# Interface mutations in a minibinder against PqqD

The target is the pyrroloquinoline quinone biosynthesis protein PqqD from Hyphomicrobiales: MITADSRPKLARGVRLQIDRVRGGFNLLAPEHVLRVNASSAAILELCDGQRSLADIVDVLASRYAVDRGRIEREASALIDDLVTRRLVERP

The starting design is a 73-residue helical minibinder: MSEREMARELRRLPGLAGRIKREIEREVAESRELSERDKREIRSRLREMQRAHDRGDYREAATLLFEIFFIQQ

Modelled complex:
Amino acid sequence: MITADSRPKLARGVRLQIDRVRGGFNLLAPEHVLRVNASSAAILELCDGQRSLADIVDVLASRYAVDRGRIEREASALIDDLVTRRLVERP
Amino acid sequence: MSEREMARELRRLPGLAGRIKREIEREVAESRELSERDKREIRSRLREMQRAHDRGDYREAATLLFEIFFIQQ
């Protein structure tokens, strides 16, 4: 389980790409593609192994006029899910 | 940045904002999980996004879209 002090990082070879046709984003990995929405893309681009979850949430809350608690819950859930899928490195 | 990339595509592809707006409107109309308050906030931001796009403010349009997606969970 990720915590506020965890420093999530996209797994090796995983990257984000905008979908120019449908306007969402694709999370590209060596063996698969996962479509993600814009909020997921915003969270994942900050997952660089240097920022804690708390730092990521602070950045997003300063950028977007959205409740901080909502951002925190969404970021935590997304990152935990992607750790399970091996798209984010295991802590 | 994914937001800057979205803004660039909104500028480059004139129909993109409309397609995204229509998809969001459909999702909002069909949702049983979004509160009525969240639906109103999303619709309000969609109107603001459309106005920003119409005046060429693609950064603001992209910011508003990202906010909508956070509200939708």

On the target, the site comprises a strand-and-loop segment from Ile18 to Phe25 and a mostly helical surface that includes Ser39, Ile43, Leu60, Tyr64, Val66, Arg70 and Glu74. Binder helices 1 and 2 mainly face the former, and helices 3 and 4 the latter.

All structures and binding outcomes here come from computation, not experiment. Each mutant is built on, and compared with, the best design so far, called the template. Its mutations are carried forward only where stated.

## The target's Arg20 loop and nonpolar patch

R19I replaces a helix 2 arginine that hydrogen-bonds to the backbone of target Val21. With this mutation, we see much looser predicted binding. No reliable complex is modelled. Isoleucine cannot make the side-chain hydrogen bond, although that may be only part of the cause.

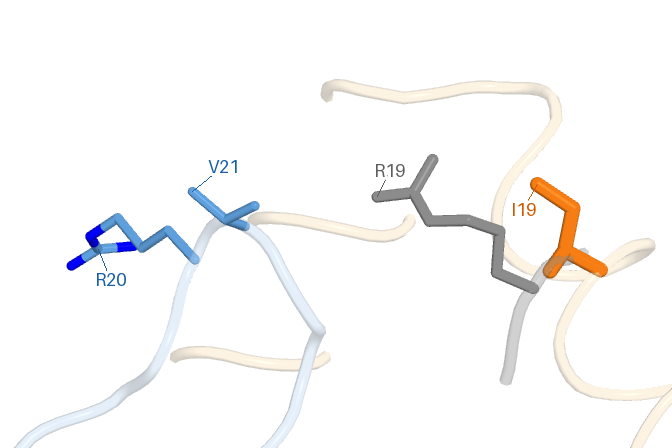
R19I is shown with the old side chain in gray, the new one in orange, and target Arg20 and Val21 in blue. Here and below, any dashes link polar atoms that lie close in one sampled model; a bond that most other predictions lack is treated as absent in the text.

R12W and L16D alter binder Arg12, near the like charge of target Arg20, and binder Leu16, which grazes the target loop from Arg20 to Gly23. Predicted affinity decreases sharply relative to the template. The binder's placement becomes uncertain, and either the added bulk or the new carboxylate could be responsible.

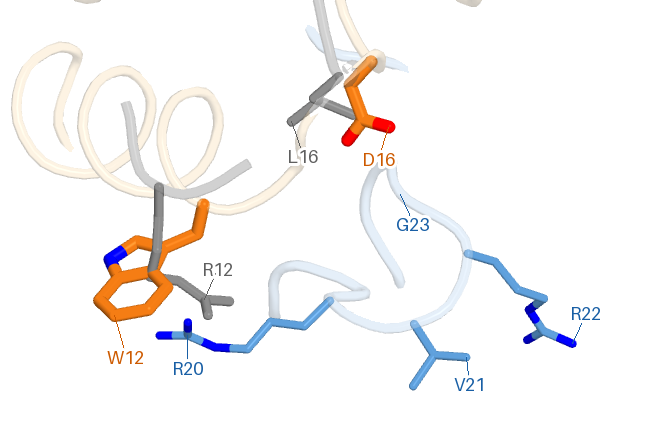
R12W and L16D are shown with target Arg20, Val21, Arg22 and Gly23.

F70M changes the helix 4 phenylalanine that lies against target Ser39, Ala42, Ile43, Leu60, Tyr64, Val66, Ile71 and Glu74. It would seem to leave computed affinity far lower. No dependable binding mode emerges, which suggests that a flexible methionine fills this largely nonpolar patch less well than a flat ring.

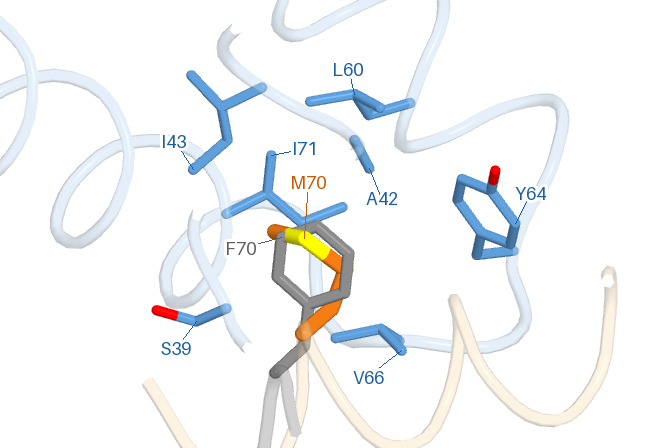
F70M is shown among target residues including Ile43, Leu60, Tyr64 and Val66.

L13N replaces a binder loop leucine that rests on target Arg20. Following this mutation, the binder is predicted to bind much more strongly, and the mutant becomes the template. Asn13 only brushes Arg20, while binder Leu16 settles against target Arg22 and Gly23. Binder Met6 loses contact with target Ile18 and Phe25, as does binder Ile20 with target Gly23. Asparagine may suit the turn between the helices, but the contacts do not explain so large a gain.

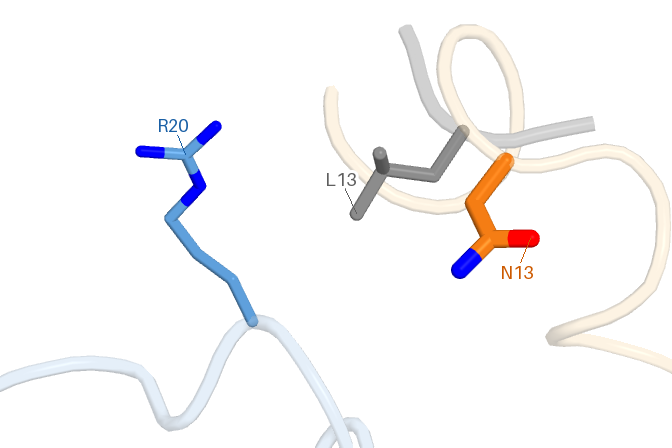
L13N is shown beside target Arg20.

## Binder helix 4 and the C-terminus

I20V and F70E change binder Ile20, which skims target Arg22 and Gly23, and binder Phe70 in the nonpolar patch. Introducing both gives much looser predicted binding. The complex is poorly defined. Burying a carboxylate is probably costly, although the valine's share is not isolated.

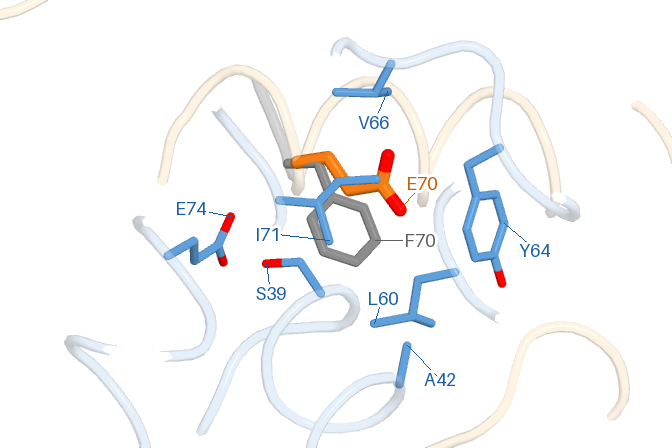
F70E is overlaid on the template's pose, near target Leu60, Tyr64, Val66 and Glu74.

T63R and E67L replace two helix 4 residues that touch target Tyr64. Binder Glu67 also contacts target Ala65 and Val66 and hydrogen-bonds to the Ala65 backbone. Against the template, modelled affinity decreases steeply. No trustworthy pose results, perhaps because leucine cannot make that bond or because arginine crowds the tyrosine.

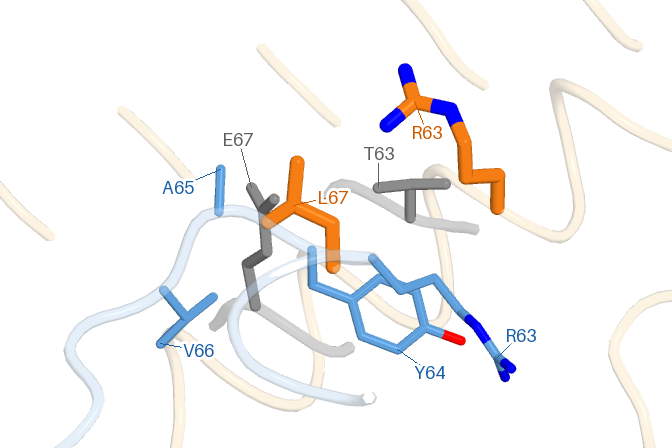
T63R and E67L are shown with target Arg63, Tyr64, Ala65 and Val66.

F69N and Q73N alter binder Phe69, which lies over target Asn37, Ala38 and Ser39, and the terminal Gln73, which scarcely reaches target Ser39 and Glu74. The pair appears to leave predicted affinity higher, and both join L13N in the template. Asn69 still touches Asn37 and Ser39 and hydrogen-bonds to the Ala38 backbone, while Asn73 hydrogen-bonds to Asn37, Ser39 and Glu74. Binder Met6 regains target Phe25, and binder Phe70 loses target Ala42. Short amides seem to match this polar rim, though neither mutation can be credited alone.

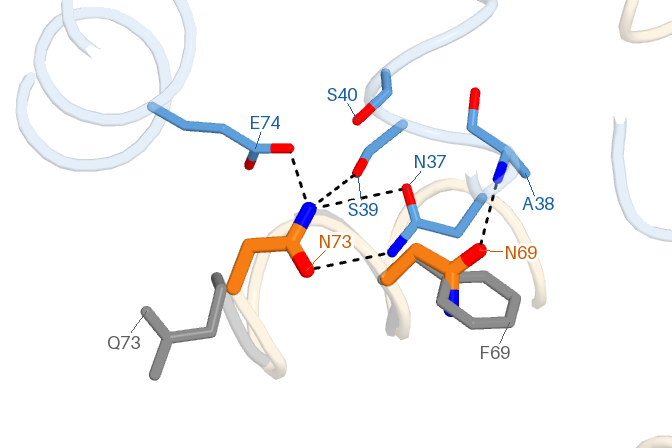
F69N and Q73N are shown with target Asn37, Ala38, Ser39, Ser40 and Glu74.

## The charged rim and the surface around target Tyr64

E9D and N73R change binder Glu9, which touches target Ile18 and forms a salt bridge with target Arg20, and binder Asn73, bonded to the polar rim. This mutant is expected to bind far more weakly. Asp9 keeps the packing but not the bridge. Arg73 forms a salt bridge with target Glu74 in place of the asparagine's hydrogen bonds, plausibly a poor exchange, although Asp9 may contribute.

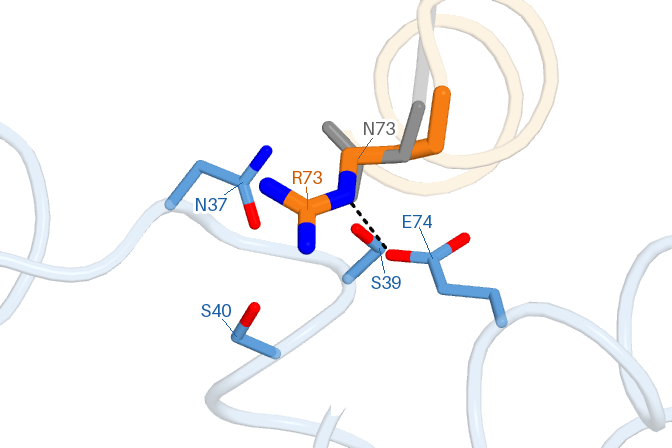
N73R is shown with target Asn37, Ser39, Ser40 and Glu74.

D38E lengthens the helix 3 aspartate that pairs with target Arg70, and F70A removes the binder's ring from the nonpolar patch. With both introduced, we see much looser binding in the prediction. The binder has no well-defined position. The space left by alanine is a likely cause, though the salt bridge may also suffer.

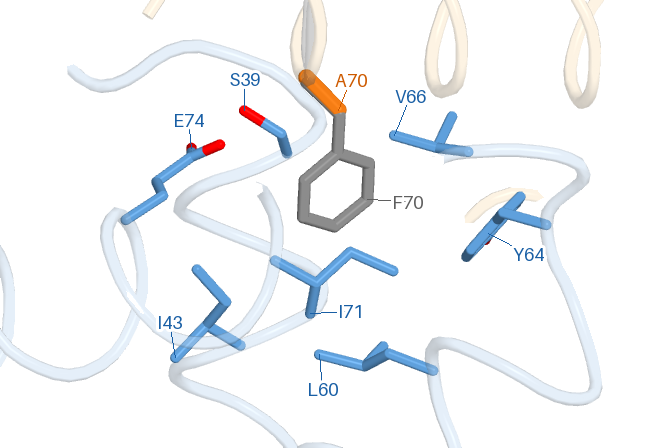
F70A is overlaid on the template's pose, near target Ile43, Leu60, Tyr64 and Val66.

T63L and E67Y replace binder Thr63, on target Tyr64, and binder Glu67, which spans target Tyr64 to Val66. Computed affinity falls far below that of the template. The new contacts cannot be assigned reliably. As with T63R and E67L, losing the glutamate's backbone hydrogen bond or enlarging residue 63 could account for this.

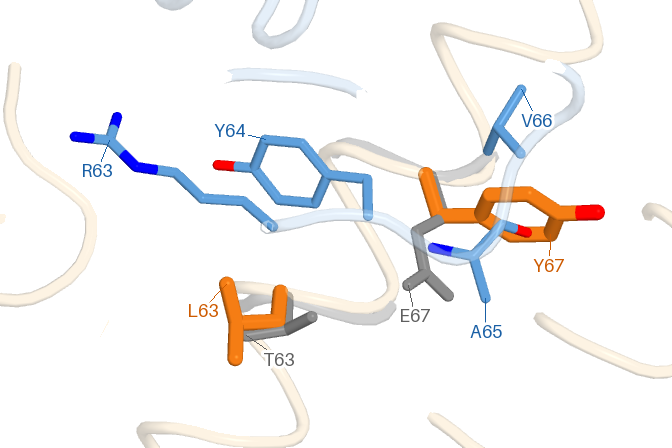
T63L and E67Y are placed on the template's pose, beside target Arg63, Tyr64, Ala65 and Val66.

E9S and F70H alter the binder's salt-bridge partner for target Arg20 and its ring in the nonpolar patch. Together they would seem to leave expected affinity much lower. The docking is uncertain. Histidine is aromatic but smaller and more polar than phenylalanine, so it may fit the patch poorly; the serine's effect is not separable.

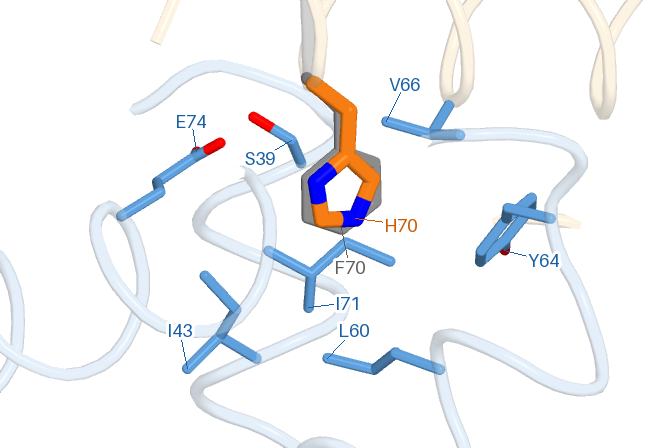
F70H is placed on the template's pose, among target Ile43, Leu60, Tyr64 and Val66.

N69Y and F70E change neighbouring binder residues, one hydrogen-bonded to the backbone of target Ala38 and the other seated in the patch. Following these mutations, the binder is modelled as binding much more weakly. No convincing complex is obtained. Charge in the patch is again a plausible cause, possibly compounded by loss of the amide.

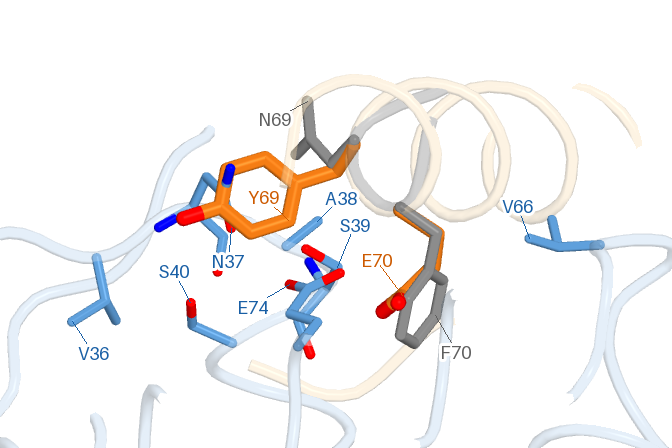
N69Y and F70E are overlaid on the template's pose, near target Asn37, Ala38, Ser39, Val66 and Glu74.

## Helix 4 and the flanking contacts of helices 1 and 3

E9L and I71L replace binder Glu9, against target Ile18 and Arg20, and binder Ile71, whose backbone hydrogen-bonds to target Arg70. If we introduce both, predicted binding holds about steady, and the template is unchanged. Leu9 keeps the packing without the salt bridge, while Leu71 keeps the backbone bond and adds packing against Arg70. Binder Met6 gains target Ile18, and binder Arg19 loses its bond to target Val21. Added nonpolar contact may offset the polar losses.

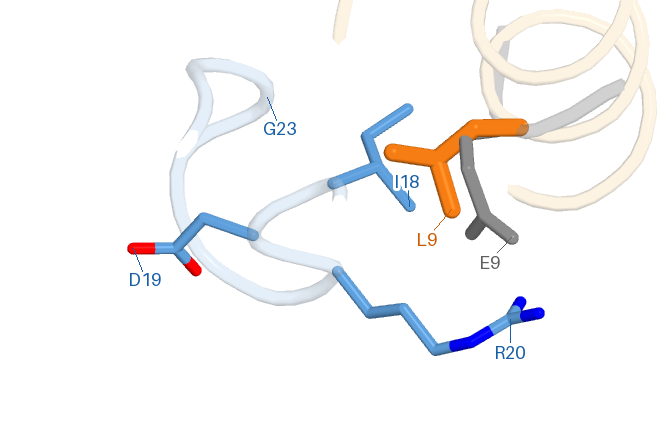
E9L is shown with target Ile18, Asp19, Arg20 and Gly23.

F66Y and F70M alter binder Phe66, which contacts target Phe25, Ala38, Ala42 and Tyr64, and binder Phe70 in the adjoining patch. Relative to the template, predicted affinity decreases. Tyr66 loses Phe25, and Met70 no longer reaches target Ile43, Leu60 or Glu74, consistent with incomplete filling. The penalty is milder than for F70M alone, which could reflect either Tyr66 or the different template.

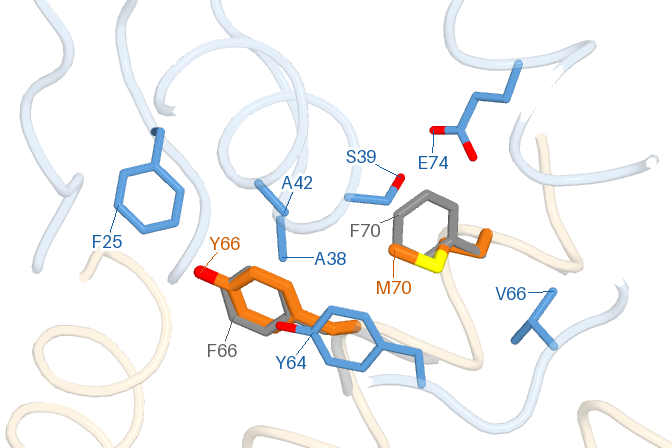
F66Y and F70M are shown with target residues including Phe25, Ala38, Ala42, Tyr64 and Val66.

R45Y and F70E replace the helix 3 arginine that hydrogen-bonds to the backbone of target Ala65 and the binder's ring in the patch. They appear to leave computed affinity far lower. The binding mode is unresolved, as in the other F70E mutants, so the tyrosine's own effect is unknown.

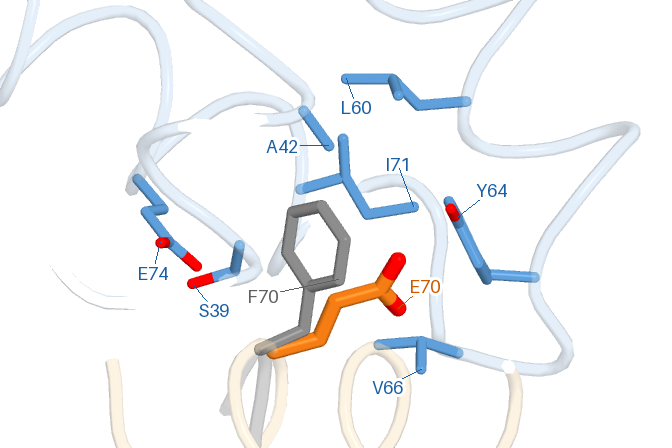
F70E is placed on the template's pose, near target Ser39, Ala42, Leu60 and Tyr64.

I71K changes the binder isoleucine whose backbone bonds to target Arg70. With this mutation, the binder is predicted to bind much more weakly. The backbone bond persists, and binder Asn69 and Phe70 gain packing on target Ala38 and Ala42, respectively, but binder Arg45 loses its bond to target Ala65. Positive charge near Arg70 may be unfavorable, although the contacts do not establish this.

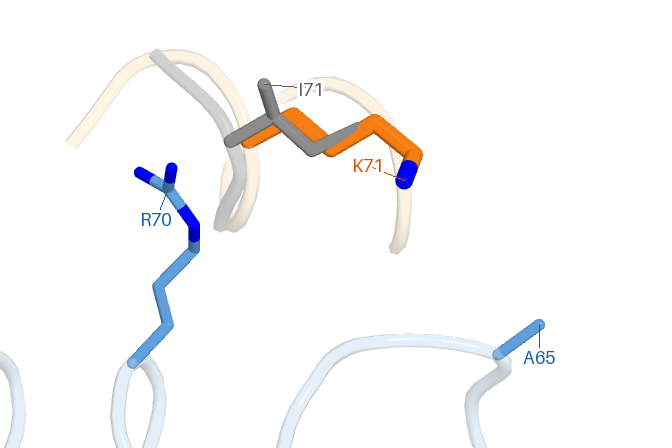
I71K is shown with target Ala65 and Arg70.

E3F and I71G replace binder Glu3, which touches and hydrogen-bonds to target Tyr64, and binder Ile71, beside target Arg70. Introducing the pair gives much looser modelled binding. No reliable arrangement is found. Phenylalanine cannot make the glutamate's bond, and glycine may fray the end of helix 4.

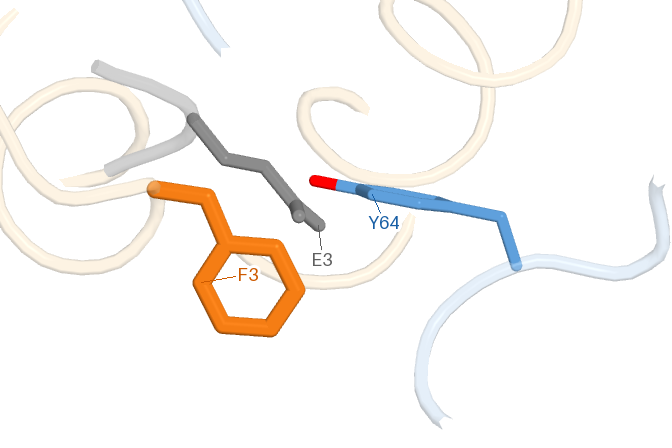
E3F is shown beside target Tyr64.

E9V and F70A alter the binder glutamate on target Ile18 and Arg20 and the binder phenylalanine in the patch. Predicted affinity decreases greatly from that of the template. The interface cannot be modelled with confidence. Because a mutant with Leu9 is tolerated, loss of the ring is the likelier cause.

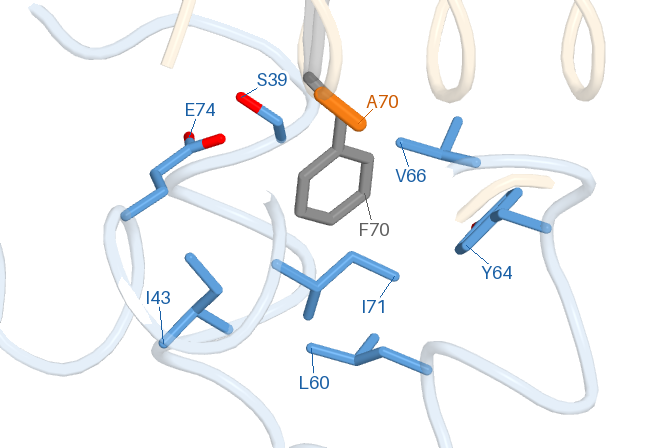
F70A is overlaid on the template's pose, among target Ser39, Ile43, Leu60, Tyr64 and Val66.

## The whole interface

The best design carries L13N, F69N and Q73N, has a confidently modelled interface, and is predicted to bind far more strongly than the start: MSEREMARELRRNPGLAGRIKREIEREVAESRELSERDKREIRSRLREMQRAHDRGDYREAATLLFEINFIQN

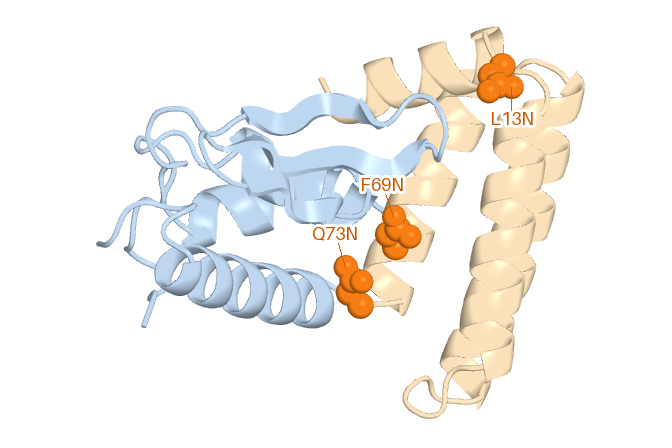
The final complex is shown with the target in pale blue, the binder in pale orange, and side chains that differ from the start as orange spheres.

The predictions favor an interface centred on binder helix 4, with phenylalanine at position 70 filling the patch around target Ile43, Leu60, Tyr64 and Val66, and Phe66 packed alongside. Every mutant with a small, flexible, polar or charged replacement at 70 fares worse, although only methionine is tested alone. At the rim formed by target Asn37, Ala38, Ser39 and Glu74, the predictions favor asparagines at binder positions 69 and 73 as a pair.

Near the target's Arg20 loop, they favor asparagine over leucine at binder position 13 and arginine over isoleucine at 19. The salt bridge from binder Glu9 appears dispensable, at least when E9L accompanies I71L. They disfavor lysine at binder position 71, where an aliphatic side chain fits. Paired mutations give more tentative support for keeping the binder's hydrogen-bonding Glu3 and Glu67, small Thr63 and nonpolar Leu16.